Design review of a minibinder against a NUDIX hydrolase

The target is a NUDIX hydrolase from Gammaproteobacteria.

Target sequence: MTISRERTCVLCLRGNQLLAIEMEDPMTTKRYWSFPGGGVEETETPEDCAVRETLEESGYQVALTSDAFTNNYRFRWNGNTYDCTTHWYMAELASEEKGQVYDEAYILQSSWLAWPRCRQLFLFNPGIVAALDHWLPINA

Starting minibinder sequence: EDKFTKEELEELLEIAQDALFQFDFSVEEALKFVKFILKEMKMVMSEKQFKYFAKKLMEAYKEWLKEQ

All structures and outcomes here are computed rather than measured, with each mutation judged by comparing predicted interfaces.

The first trial makes F23L in the starting design, and the variant is predicted to lose affinity for the target. Phe23 sits in the loop between the binder's helices, where its ring rests against target Phe75, Asn125 and Pro126. With leucine there, the binder cannot be placed reliably, so a need for the broad aromatic surface is only an inference. The starting design remains the template, meaning the best design so far, on which the next mutation is made.

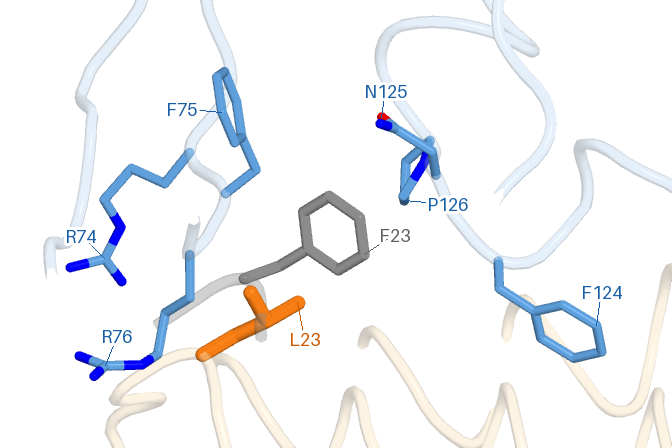
F23L is shown near target Phe75, Asn125 and Pro126, with the old side chain in gray, the new one in orange and target residues in blue. Each close-up shows one of several predicted models, with close polar atoms joined by dashes; the text follows the consensus of the predictions, so the two can differ.

All told, the V44A variant is expected to bind more weakly than the template. Val44, in the binder's second helix, has no consistent contact with the target, and the variant's placement is uncertain, so the contacts do not explain the loss. Valine stays.

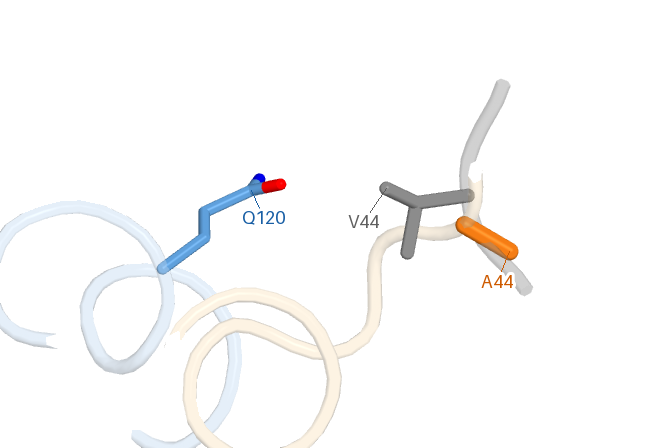
V44A is shown near target Gln120, with the variant laid onto the earlier design's pose.

Relative to the template, F33Y strengthens the predicted association. This residue in the binder's second helix lies against target Phe124 as either phenylalanine or tyrosine. The aromatic contact is preserved, but the added hydroxyl has no identified partner, which leaves the source of the gain unclear. F33Y is carried forward.

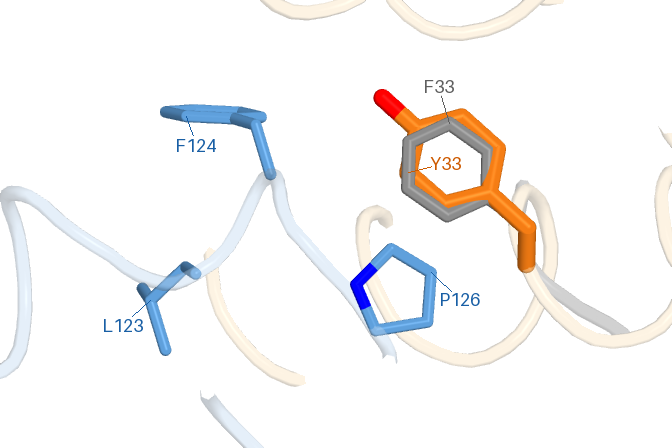
F33Y is shown with target Leu123, Phe124 and Pro126.

Under I15K, the computed affinity moves sharply upward. Isoleucine and lysine both contact target Phe124 from the binder's first helix, while elsewhere the side chain of binder Gln22 loses a hydrogen bond to the backbone of target Arg76. No new contact accounts for so large a gain. One possibility is that lysine, unbranched and better suited to a helix, lays its hydrocarbon stem along the ring while keeping its charge in water. I15K joins F33Y in the template.

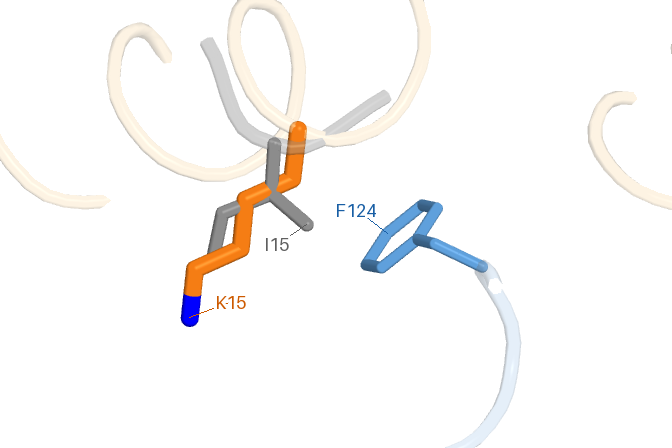
I15K is shown beside target Phe124.

The next trial examines E40Q, which diminishes predicted binding. Glu40, in the binder's second helix, forms a salt bridge with target Arg119 and leans on target Leu123. Glutamine keeps the leucine contact but offers the arginine only a neutral hydrogen bond. Binder Gln22 regains its side-chain bond to the backbone of target Arg76, apparently without making up for the lost charge pairing. The template keeps Glu40.

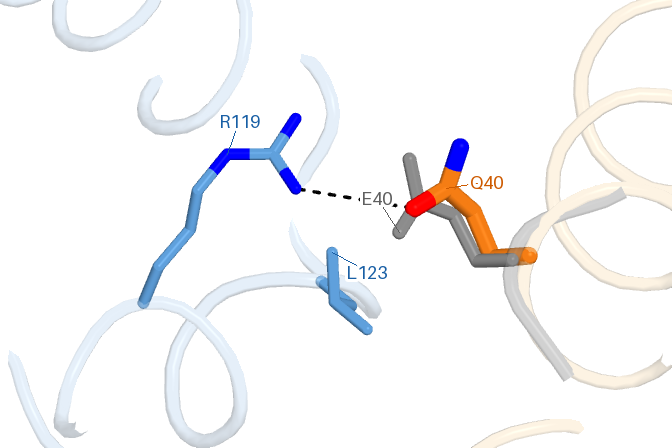
E40Q is shown with target Arg119 and Leu123.

The D24S variant is predicted to lose a great deal of affinity. Asp24, in the binder's loop, lies against target Arg74 and forms a salt bridge with it, whereas serine instead hydrogen bonds through its backbone to target Arg76. The changes spread, as binder Phe25 trades target Pro126 for Arg74 and binder Phe36 leaves target Leu123. Binder Lys15 and Gln22 gain hydrogen bonds to the target backbone at Arg31 and Arg76, respectively, but these seem a poor exchange for the loop's original seating. The mutation is dropped.

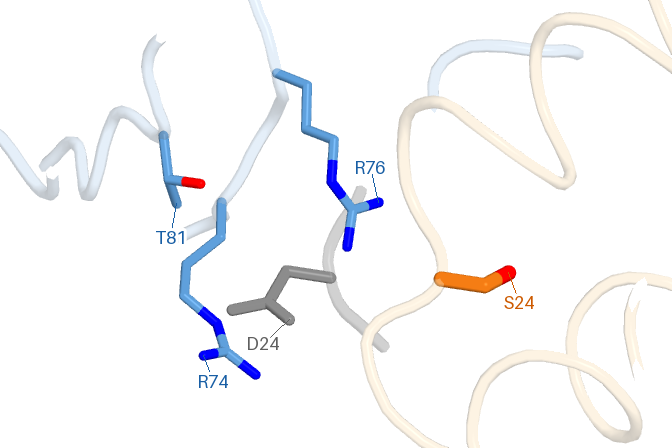
D24S is shown with target Arg74, Arg76 and Thr81.

Overall, the F36S variant is modelled as binding more weakly. From the binder's second helix, Phe36 covers the hydrophobic side chains of target Leu123 and Val129. Serine is small and polar and makes no lasting contact with the target, so the loss probably comes from leaving that patch uncovered. Phe36 is retained.

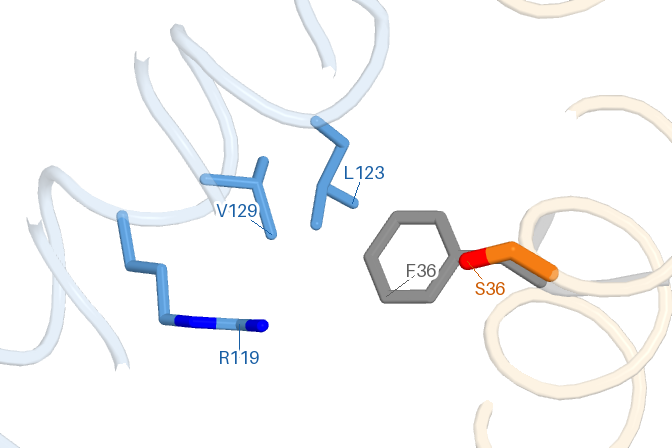
F36S is shown with target Arg119, Leu123 and Val129.

Compared with the template, F23Y weakens the predicted association. Tyrosine preserves the binder loop's contacts with target Phe75, Asn125 and Pro126 and even adds a hydrogen bond to Asn125. The contacts alone therefore do not explain the result, though taking a hydroxyl out of water may cost more here than the new bond returns. The template is unchanged.

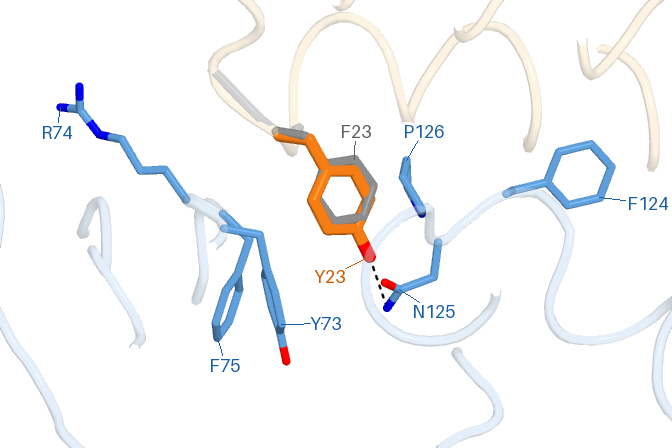
F23Y is shown among target Phe75, Phe124, Asn125 and Pro126.

Under A19G, the expected affinity hardly moves. Ala19, in the binder's first helix, sets its methyl group against target Phe124, which glycine only grazes. Meanwhile binder Phe23 picks up contact with that same ring, and the side chain of binder Gln22 bonds to the backbone of target Arg76. These adjustments may offset the missing methyl. With no clear gain, alanine stays.

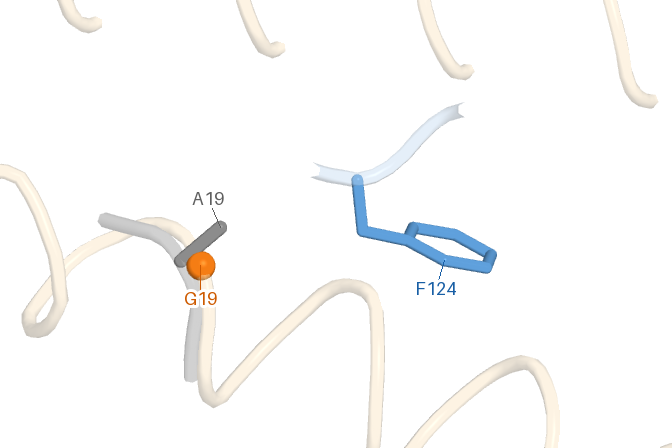
A19G is shown beside target Phe124.

When F23V is examined, predicted binding is greatly diminished. Where phenylalanine spans target Phe75, Asn125 and Pro126, valine reaches only Pro126. Its short, branched side chain probably leaves much of the space beneath the binder's loop unfilled. A new hydrogen bond from binder Lys15 to the backbone of target Arg31 does not rescue the variant, which is set aside.

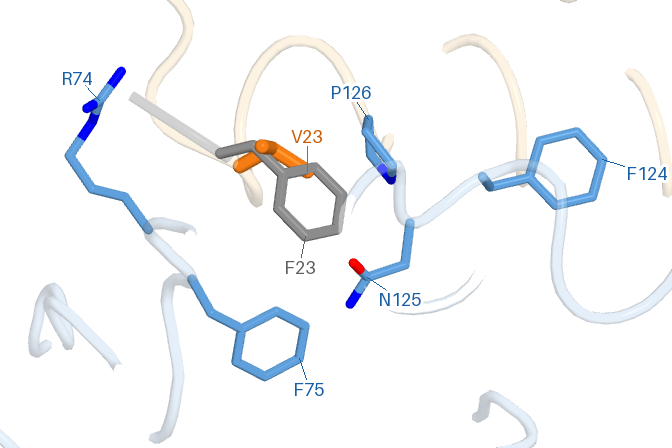
F23V is shown with target Phe75, Asn125 and Pro126.

The Q22G variant is expected to suffer a large loss of affinity. Gln22, at the end of the binder's first helix, rests on target Tyr32 and shares a backbone-to-backbone hydrogen bond with target Arg76. Glycine keeps neither interaction and merely brushes target Phe75 and Arg76. Since glycine could in principle make the same backbone bond, its flexibility may be unsettling this segment. New contacts from binder Phe23 to target Arg74 and from binder Tyr33 to target Pro126 do not compensate, and Gln22 is kept.

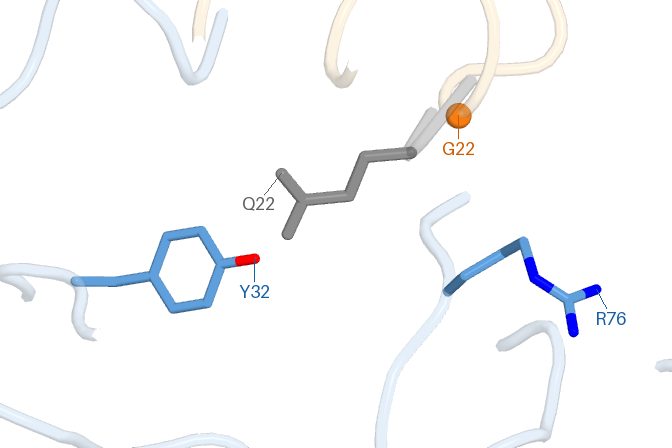
Q22G is shown with target Tyr32 and Arg76.

All told, the K15T variant is predicted to bind far more weakly. Threonine still meets target Phe124 from the binder's first helix, so the contacts offer no direct explanation. Like the original isoleucine, however, it branches close to the backbone and carries no charge. The poorer showing of both suggests that lysine's length, charge or helical preference matters, although the trials cannot separate these. Lys15 remains in the template.

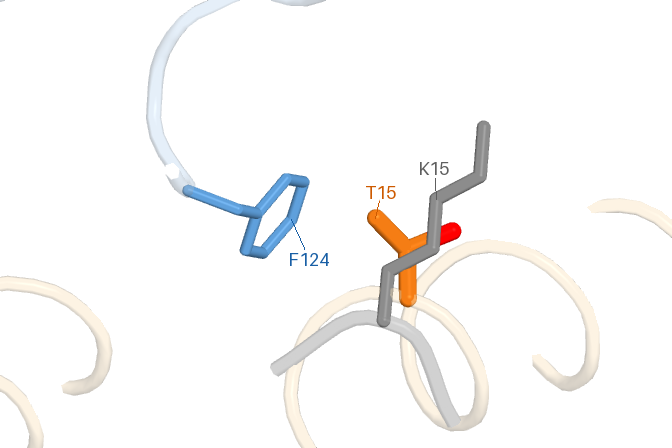
K15T is shown beside target Phe124.

Relative to the template, Y33I greatly weakens the modelled association. Binder Tyr33 lies against target Phe124, but isoleucine loses that contact and only skims target Leu123 and Pro126. One turn along the second helix, binder Ile37 also parts from target Leu123, while binder Lys15 gains a hydrogen bond to the backbone of target Arg31. Both phenylalanine and tyrosine reach target Phe124, which suggests that this position needs the length and flat face of a ring. Tyrosine stays.

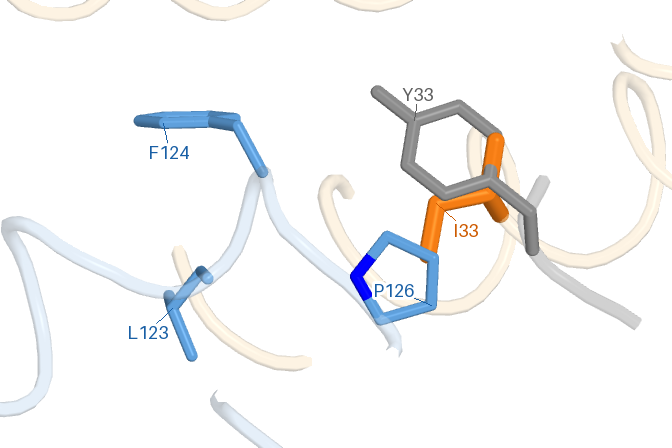
Y33I is shown with target Leu123, Phe124 and Pro126.

Under F23L, now made in the template carrying I15K/F33Y, the computed affinity again moves downward. This time the binder can be placed, and its leucine touches target Phe75 but not Asn125 or Pro126. Binder Gln22 also comes away from target Tyr32. Hydrophobic character alone appears insufficient at this loop position, since leucine, like valine, covers only part of what the ring covers. The mutation is not adopted.

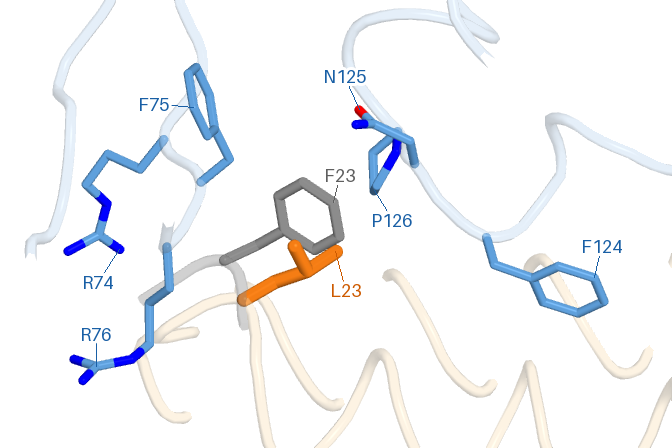
F23L is shown among target Arg74, Phe75, Asn125 and Pro126.

Here F36Y is examined, and it diminishes predicted binding. The new ring in the binder's second helix still contacts target Leu123 but no longer meets target Val129. A polar tip may be unwelcome beside that hydrophobic side chain. Together with the serine result, this suggests a preference for a large, fully nonpolar residue, and the template keeps Phe36.

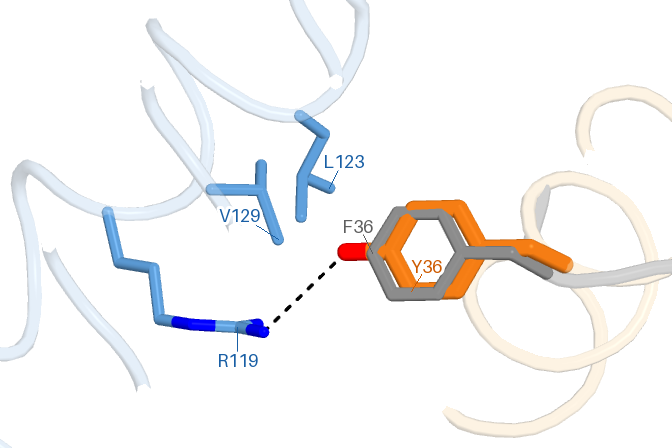
F36Y is shown with target Arg119, Leu123 and Val129.

The D24E variant is predicted to keep roughly the affinity of the template. The binder's loop gives up its salt bridge to target Arg74, but the backbone of the new glutamate hydrogen bonds to both the backbone and the side chain of that arginine. The longer side chain also rests against target Thr81 and hydrogen bonds to it. Both acids thus stay engaged with target Arg74, which may be why they fare so much better than serine. Asp24 is retained.

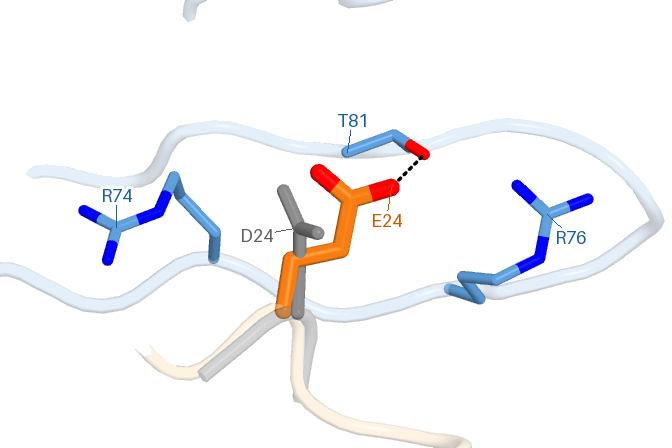
D24E is shown with target Arg74, Arg76 and Thr81.

Overall, the F25W variant is expected to bind much more weakly. Phenylalanine and tryptophan both lie against target Pro126 from the binder's loop, and no change in contacts accounts for the drop. Aromatic rings generally pair well with proline, but the bulkier indole may be hard to fit without straining the loop. Phe25 stays.

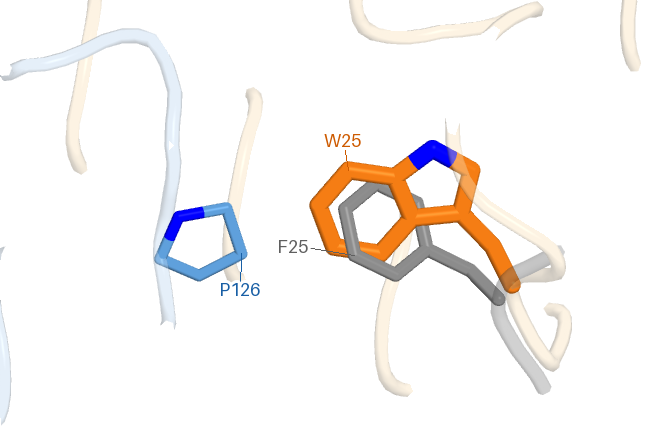
F25W is shown beside target Pro126.

Compared with the template, F21Y strengthens the predicted association. This residue in the binder's first helix makes only glancing contact with target Arg76 before and after the mutation. Its neighbour Gln22, however, gains a side-chain hydrogen bond to the backbone of target Arg76. The benefit may be indirect, or tyrosine may better suit the edge of the interface. That bond alone is not a sufficient explanation, since it also appears in variants that do not improve. F21Y is carried forward.

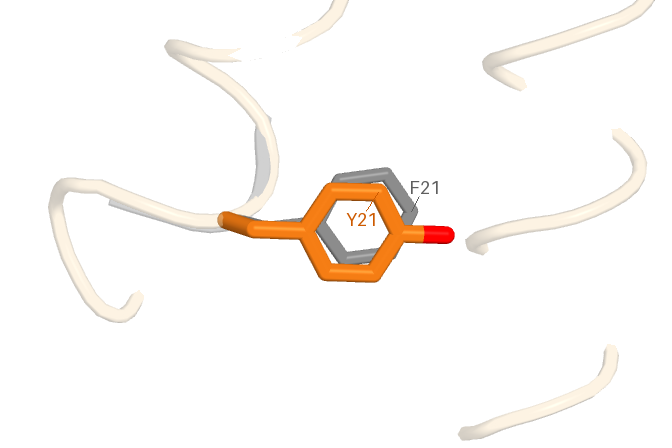
F21Y is shown with no target residue close enough to be drawn.

The best design overall is I15K/F21Y/F33Y. It is predicted to bind far better than the starting design, and its interface is modelled with confidence.

Final minibinder sequence: EDKFTKEELEELLEKAQDALYQFDFSVEEALKYVKFILKEMKMVMSEKQFKYFAKKLMEAYKEWLKEQ

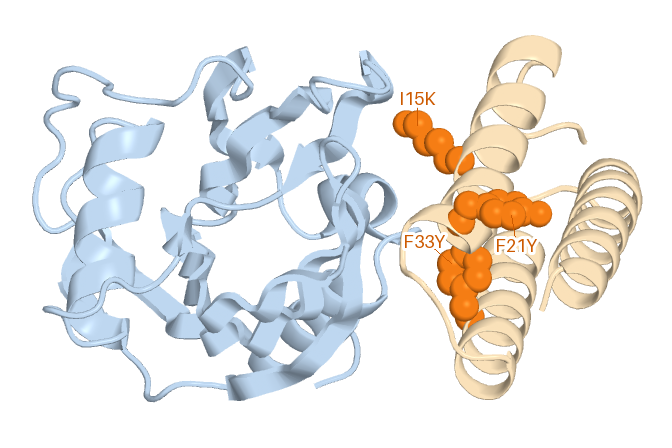
The whole final complex is shown with the target in pale blue, the binder in pale orange and the side chains of I15K/F21Y/F33Y as orange spheres.

The predictions favor a binder that covers the target's hydrophobic surface at Leu123, Phe124, Pro126 and Val129. Target Phe124 is the centre, surrounded by binder Leu12, Lys15, Ala16, Ala19, Phe23, Tyr33 and Ile37. Binder position 15 does much better with lysine than with isoleucine or threonine, and position 33 calls for an aromatic ring, preferably tyrosine. Phenylalanine is the best residue tried at binder position 23, which spans from target Phe75 to Pro126, at position 25 against target Pro126, and at position 36 over target Leu123 and Val129.

Around that core, the predictions favor well-placed polar residues. Binder Gln22 holds target Tyr32 and the backbone of target Arg76, either acid at binder position 24 engages target Arg74, and binder Glu40 pairs with target Arg119. Binder Asp18 also forms a salt bridge with target Lys30, though no trial tests it. Tyrosine is preferred to phenylalanine at the binder's peripheral position 21.

The binder changes to avoid, by these predictions, are replacing the rings at 23, 33 or 36 with smaller side chains, adding a hydroxyl at 23 or 36, enlarging 25 to tryptophan, placing glycine at 22, and removing the negative charge at 24 or 40. Even binder Val44, with no regular partner on the target, is better kept than trimmed to alanine.